Q: What is the target, and what does the starting design look like?

A: The target is the ribosome-associated translation inhibitor RaiA from Sinomicrobium, or possibly one domain of it, and the binder is a helical minibinder of 94 residues. The structures and changes in binding discussed here all come from computation, not experiment.

Q: Then here is the target sequence: MKTDVHFVKLNTSKRIEDLTVKKIDTLTKKFDWVIKADVFFKQDPSSDGKGKICEIHLSVPGPEIFASSDKTSFEASLAETLDSIRKQLNKRKQQLNPR

And here is the starting binder: SLRRKYRKLLRIERRYRRFQRENAGDDDDEQAAQIARQFRRYVREIRRDDDIDRTELLYAMVRLRSVLSRARYAYGRRNPPIREMFRLFRAAAR

Modelled complex:
């Protein structure tokens, strides 16, 4: 499984990148059918949510799984986005193994 | 090249606008309306950036892929306008 981390018109941060890869690797151990993760960090100064955006797209069987959060720090946005991703992964697992 | 991929994305936007016009009278589905709004937002972001960089284009392409994936799920695999838009997107991604 491959994880690509992108900083959209932002200076890269090795700390944020390494944290992101580590958390995604941990999360996807439970869902071995995840093919690829594309992660975007961007800043939107017009956002009511303070503009530190994390957005994650997962390539999985079926429709793509997607989540986005807009918080005061990239770490907070990453955490909230991953929580949404985890919930969607649990739902997709049920769909792939319906009983 | 980046400029060729950008022009292909604009072609996808034109086809999507035509799809919306042809289905405007029958579009009471909230999911379809939400998909259309997200699609227009992402294409507008691309259009407004005269000097789009590589990371912005990659972001826009991934977001458009996500919209098209959801549209295919909502309208089915056999919907001709959705299949064509997905084909054009895959060609632009190369």
């Amino acid at each position: 499984m491959k994880t690509d981390v992108h900083f959209v018109k932002l200076n890269t941060s090795k700390r944020i990148e390494d944290l992101t890869v580590k958390k995604i690797d941990t999360l996807t151990k439970k869902f071995d059918w995840v093919i690829k993760a594309d992660v975007f960090f961007k800043q939107d100064p017009s956002s009511d949510g303070k503009g530190k955006i994390c957005e994650i797209h997962l390539s999985v069987p079926g429709p793509e799984i997607f989540a986005s959060s807009d918080k005061t720090s990239f770490e907070a946005s990453l955490a909230e986005t991953l929580d949404s991703i985890r919930k969607q992964l649990n739902k997709r697992k049920q769909q792939l193994n319906p009983r | 090249s980046l400029r060729r991929k950008y022009r292909k994305l604009l072609r996808i936007e034109r086809r999507y606008r035509r799809f919306q016009r042809e289905n405007a009278g029958d579009d009471d589905d909230e999911q379809a309306a939400q998909i259309a709004r997200q699609f227009r937002r992402y294409v507008r972001e691309i259009r407004r950036d005269d000097d789009i960089d590589r990371t912005e284009l990659l972001y826009a392409m991934v977001r458009l892929r996500s919209v098209l994936s959801r549209a295919r799920y909502a309208y089915g695999r056999r919907n001709p306008p959705i299949r064509e838009m997905f084909r054009l997107f895959r060609a632009a991604a190369r």

How do they sit together?

A: The binder lays its third helix across the target's strands and neighboring loops. At one end, binder T55 and E56 engage target K9. In the middle, binder L58, Y59 and V62 cover a patch that includes target H6, V8, F40 and H57. Farther along, binder R65 pairs with target D38 and E64, binder S69 hydrogen-bonds to the E64 backbone, and binder Y73 rests on target P63.

Q: The first design combines D53S, E56L, R63K and R65V. Binder D53 grazes target K9, E56 forms a salt bridge with it, R63 lies near target K42, and R65 bridges to target D38 and E64. What happens?

A: A large loss is predicted, with no reliable pose. Removing salt bridges at two separate places is a plausible cause, though the four mutations cannot be judged individually.

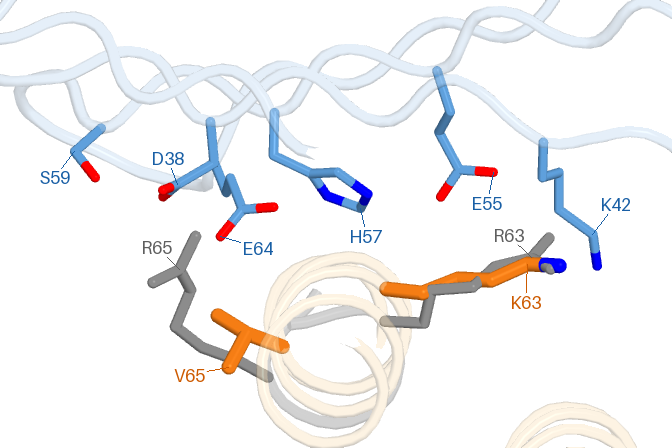
R63K and R65V are overlaid on the starting pose near target D38, K42, E55 and E64, with old side chains gray, new ones orange and target residues blue. Here and below, any dashes link polar atoms that lie close in one sampled model; only those that persist from model to model count as bonds in the text.

Q: Binder Y59 lies against target V8, F40, K42 and E55, and hydrogen-bonds to E55. What does Y59V do?

A: The predicted effect is negative, and the binder's placement becomes uncertain. Valine may be too short to fill the space over F40 and K42.

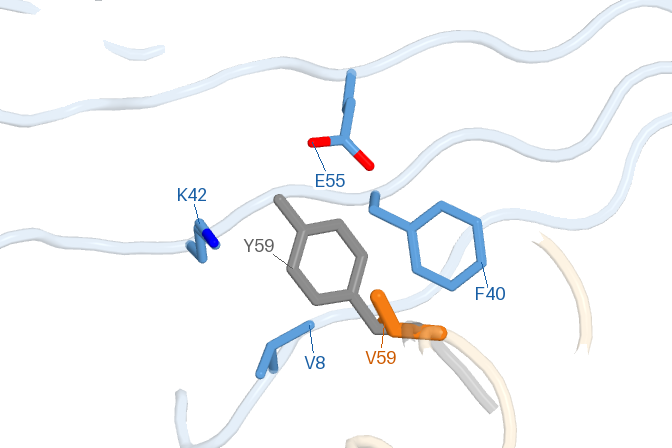
Y59V is shown with target V8, F40, K42 and E55.

Q: What about R63N, where the binder's arginine sits close to another positive charge, target K42?

A: It gives a predicted loss and no trustworthy pose. Easing that repulsion might seem helpful, so the starting contacts don't explain this result.

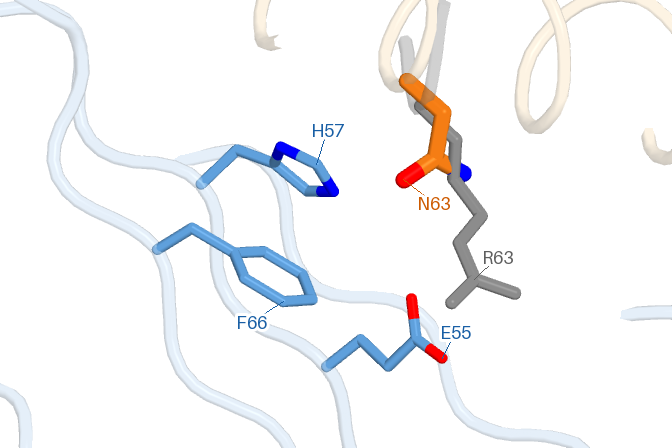
R63N is shown with target E55, H57 and F66.

Q: Binder S66 only brushes target H57, E64 and F66. How does S66G fare?

A: Predicted binding is essentially unchanged. Glycine keeps a faint contact with E64, and binder R70 gains a salt bridge to that residue. The serine apparently contributes little, and the starting sequence remains the working design.

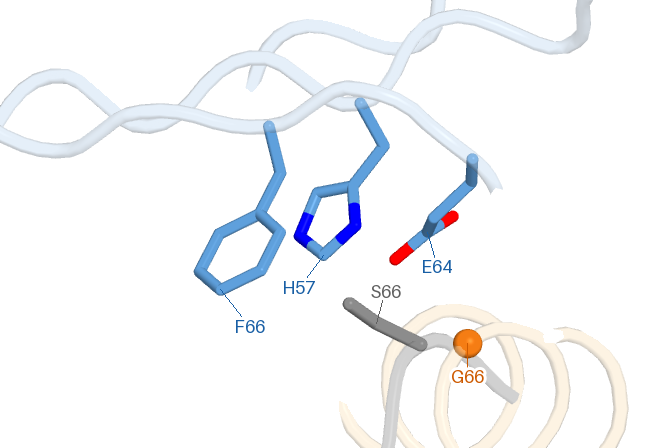
S66G is shown with target H57, E64 and F66.

Q: Next come E45R, R65V, R70F and Y73Q together. Binder E45 has no steady target contact, R65 holds its two salt bridges, R70 skims target F66, and Y73 rests on target P63.

A: The predicted effect is strongly negative, and no dependable pose emerges. This end of the helix gives up both its charge pairs and its ring against proline, and either could matter.

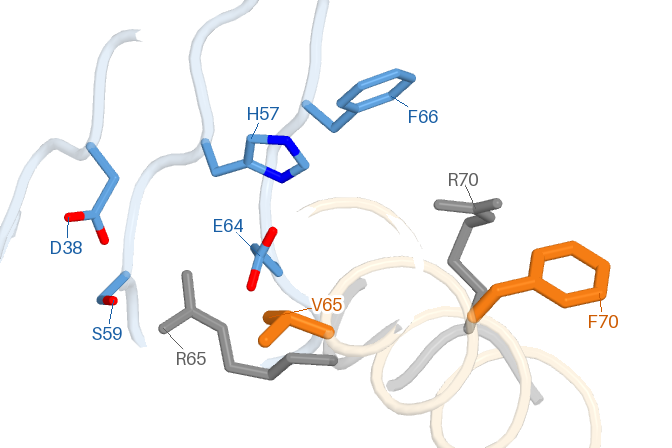
R65V and R70F are overlaid on the starting pose near target D38, H57, E64 and F66.

Q: What if Y59D replaces the binder tyrosine that covers target V8, F40, K42 and E55?

A: That brings a large predicted loss, without a credible pose. Aspartate probably offers too little nonpolar surface for F40, and its charge may be unwelcome near E55.

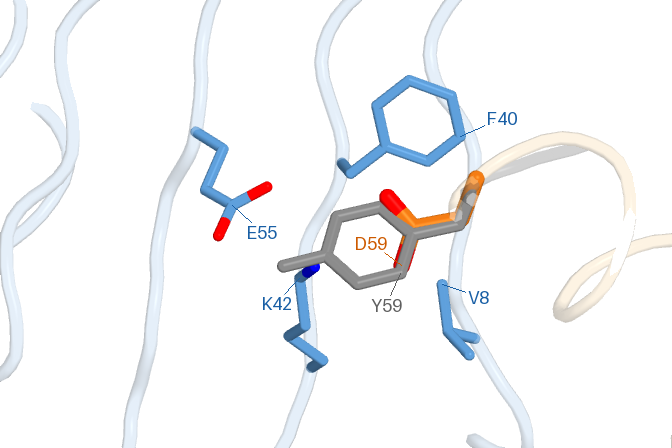
Y59D is shown with target V8, F40, K42 and E55.

Q: Another design has D49E, E56T, R63E and R65G. Binder D49 lightly touches target K9, E56 pairs with K9, R63 neighbors target K42, and R65 pairs with target D38 and E64. What is the result?

A: The predicted loss is large, and the binder cannot be placed with confidence. The groups that make its salt bridges are gone, and glycine may also loosen the helix, but no single mutation can be blamed.

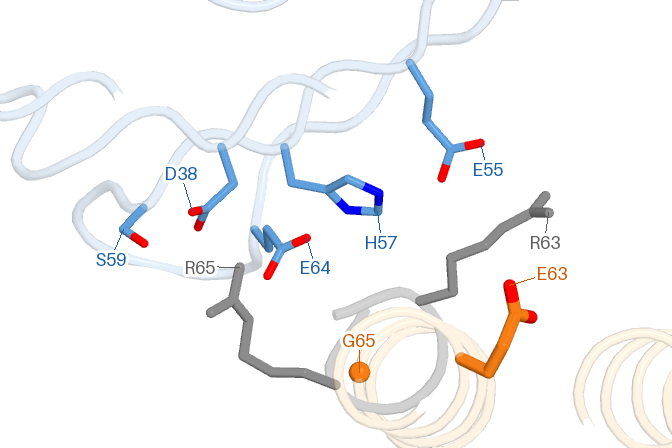
R65G and R63E are overlaid on the starting pose near target D38, E55, H57 and E64.

Q: Binder Q38, in the second helix, makes no lasting contact with the target. What does Q38N do?

A: It yields a predicted gain and joins the working design. The asparagine makes no lasting contact either, but the pose shifts. The effect is presumably indirect, since no contact at this position accounts for it.

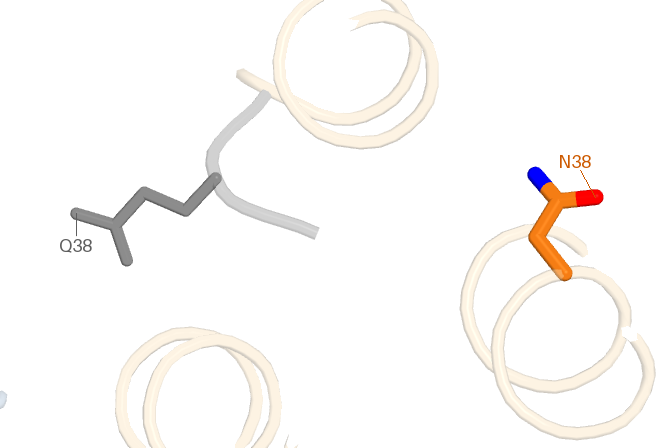
Q38N is shown with the two binders superimposed and no target residue close enough to draw.

Q: Binder E56 leans on target K9 and forms a salt bridge with it. How does E56D compare with the working design?

A: The predicted effect is sharply negative, leaving the pose unresolved. Aspartate keeps the charge but is one carbon shorter, which suggests that reach or packing matters here. It is also less suited to a helix.

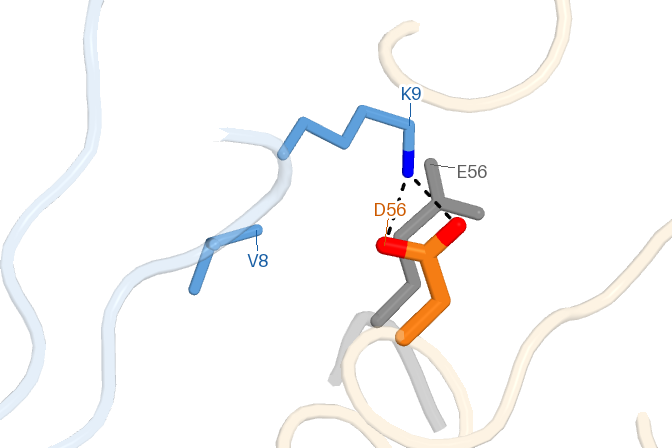
E56D is shown with target V8 and K9.

Q: In the working design, binder R70 lies against target F66. What about R70K?

A: A large predicted loss follows. Lysine finds no steady contact, binder S69 loses its hydrogen bond to the target E64 backbone, and binder R65 ends up near the like charge of target K36. Arginine's broad, flat tip may help seat this end of the helix in a way lysine cannot.

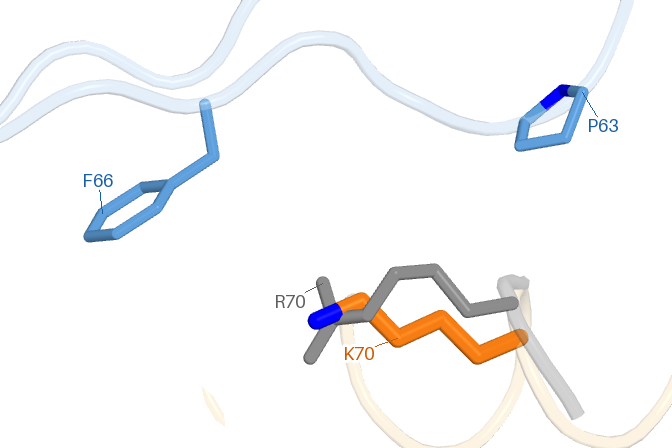
R70K is shown with target P63 and F66.

Q: Binder L58 now contacts target H6 and F40. What happens with L58F?

A: The prediction is a large loss, with no settled pose. A rigid ring is probably too bulky for the space beside those two target rings.

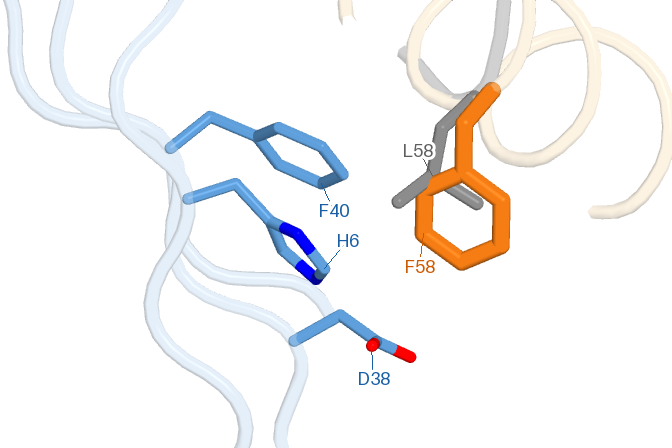
L58F is shown with target H6, D38 and F40.

Q: And Y6F, in the binder's first helix, where the tyrosine has no regular contact with the target?

A: The predicted effect is negative. Phenylalanine also stays clear of the target, yet the pose moves. The contacts offer no explanation for why the hydroxyl should matter.

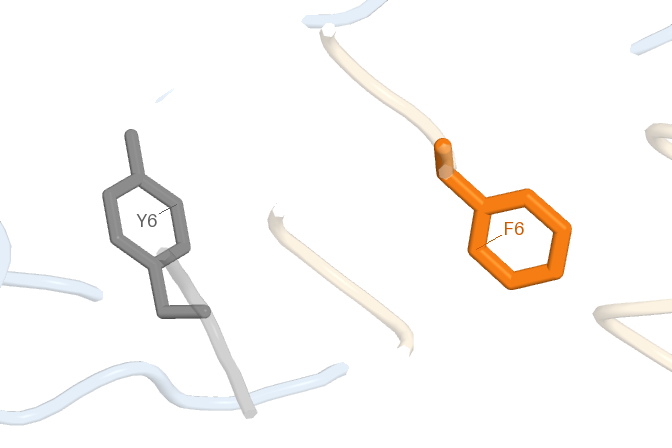
Y6F is shown with the two binders superimposed and no target residue close enough to draw.

Q: Binder Y59 still sits over target V8, F40, K42 and E55. What does Y59R do?

A: It produces a large predicted loss, and the pose is unreliable. Arginine could in principle pair with E55, but it also brings a positive charge beside K42 and over F40. This spot seems to suit neither charge.

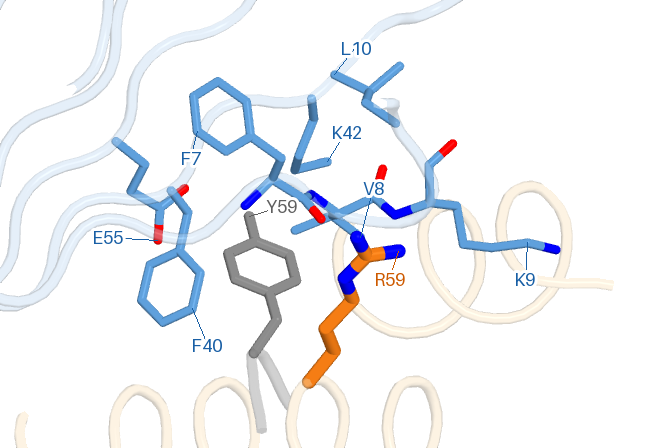
Y59R is overlaid on the working design's pose near target V8, K9, F40, K42 and E55.

Q: How about Y59L, replacing that same tyrosine with its packing and its hydrogen bond to target E55?

A: This is a predicted gain, and the working design now carries Q38N and Y59L. Leucine touches only target F40 and K42, while binder V62 adds contact with target D38. The hydrogen bond is evidently dispensable. Leucine, uncharged and longer than valine, may fill the space while letting the helix sit more snugly than tyrosine does.

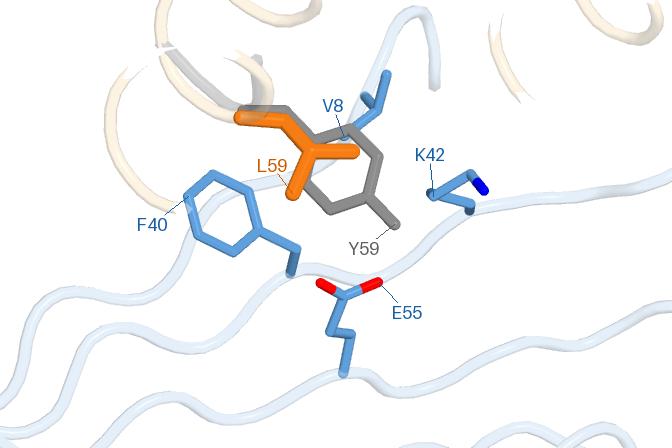
Y59L is shown with target V8, F40, K42 and E55.

Q: Now consider R63F, S69R, R70Q and Y73H. Binder R63 at this point bridges to target E55, and S69 hydrogen-bonds to the target E64 backbone. Binder R70 touches target P63 and F66, and Y73 touches target G62 and P63.

A: Together they have a strongly negative predicted effect, with no convincing pose. Three of the mutations alter residues that hold the target's G62 to E64 loop, and the fourth removes a salt bridge, so there are several possible causes.

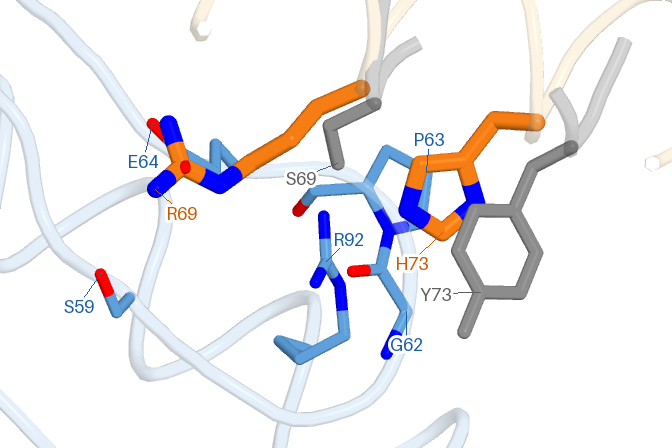
S69R and Y73H are overlaid on the working design's pose near target G62, P63 and E64.

Q: What about L10R, L58V, V62K and R70K? Binder L10 has no stable target contact, L58 meets target H6 and F40, V62 meets target D38, F40 and H57, and R70 meets target P63 and F66.

A: A large loss is predicted. Binder K62 forms salt bridges with target D38 and E64, but binder R65 loses both of its own, so the lysine seems to take over existing partners. Binder V58 no longer reaches H6, K70 only grazes E64, and S69 loses its backbone hydrogen bond. A few new contacts elsewhere do not compensate. R70K is unfavorable alone, so the other mutations' share is unclear.

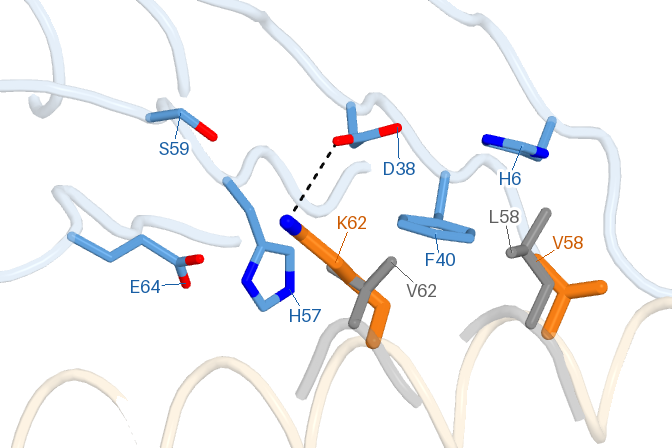
V62K and L58V are shown with target H6, D38, F40, H57 and E64.

Q: Another combination is L58I, V62T, S66T and A91R. Binder L58 and V62 cover the patch around target F40, S66 has only faint contact with target H57, E64 and F66, and A91, in the fourth helix, has no steady contact. How does it do?

A: The predicted effect is positive, and all four enter the working design. Binder I58 keeps target H6 and F40, T62 keeps F40 and H57, and R91 makes no steady contact. Binder T66 hydrogen-bonds to H57 and E64 and nestles against H57 and F66, while binder R70 gains a hydrogen bond to the E64 backbone. Threonine's hydroxyl and methyl appear well matched to the partly polar, partly aromatic surface under position 66, though no design tests that mutation alone.

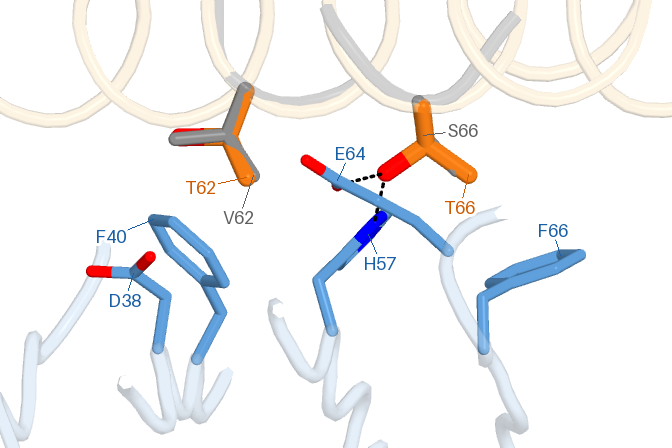
V62T and S66T are shown with target D38, F40, H57, E64 and F66.

Q: Binder L59 rests on target F40 and K42. What does L59V do?

A: There is a predicted loss. Valine reaches F40 but not K42. Binder T55 trades its contact with target F7 for V8 and loses its hydrogen bond to the K9 backbone, and binder T66 stops packing against target H57. As before, valine looks too short here.

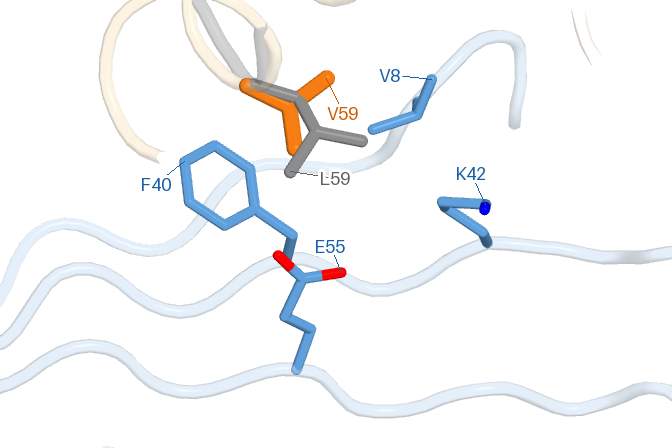
L59V is shown with target V8, F40, K42 and E55.

Q: Binder R65 forms salt bridges with target D38 and E64, and also lies along E64. What about R65T?

A: The predicted loss is large. Threonine makes only glancing contact with E64, and both bridges disappear. This suggests the site needs a long, positive side chain, consistent with the earlier combinations that replace R65.

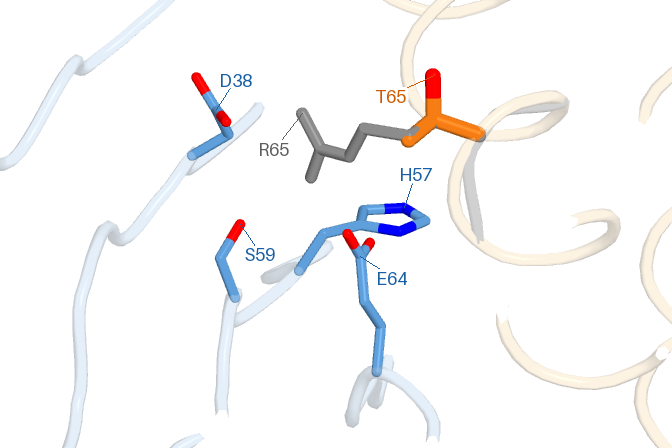
R65T is shown with target D38, H57, S59 and E64.

Q: Which design is best overall?

A: The one carrying Q38N, L58I, Y59L, V62T, S66T and A91R. It shows a large predicted gain over the start, and its interface is modelled with confidence.

Its sequence is: SLRRKYRKLLRIERRYRRFQRENAGDDDDEQAAQIARNFRRYVREIRRDDDIDRTELILAMTRLRTVLSRARYAYGRRNPPIREMFRLFRRAAR

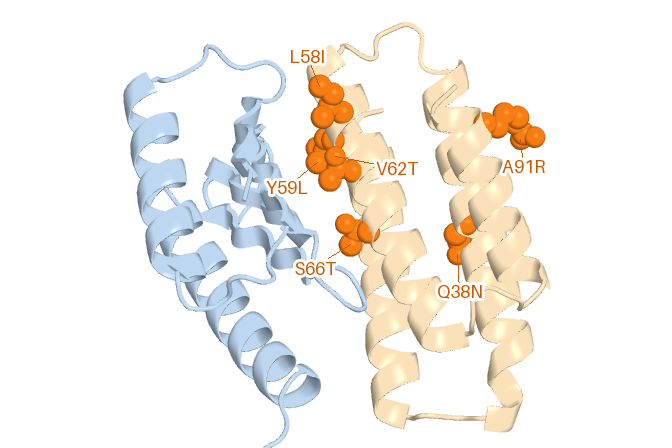
The final complex is shown with the target pale blue, the binder pale orange and the side chains that differ from the start as orange spheres.

Q: So what does this target want from a binder?

A: The predictions favor a helix with compact packing in the middle and polar contacts on either side. Around target F40, they favor isoleucine or leucine at binder position 58, leucine at 59, and threonine or valine at 62. Threonine at 66 fits against target H57, E64 and F66, though its support comes from a combined change.

On one side, binder T55 and a full-length glutamate at 56 hold the target's K9 loop. On the other, binder R65 pairs with target D38 and E64, while binder S69, R70 and Y73 hold the G62 to E64 loop. Binder R63 is worth keeping, since it can pair with target E55 despite the nearby K42.

The predictions argue against phenylalanine at binder position 58, valine or a charge at 59, asparagine at 63, and a short, neutral residue at 65. Even swaps that keep the charge, E56D and R70K, bring large predicted losses. Positions away from the interface, such as binder 6 and 38, also deserve care, because small changes there can move the modelled pose.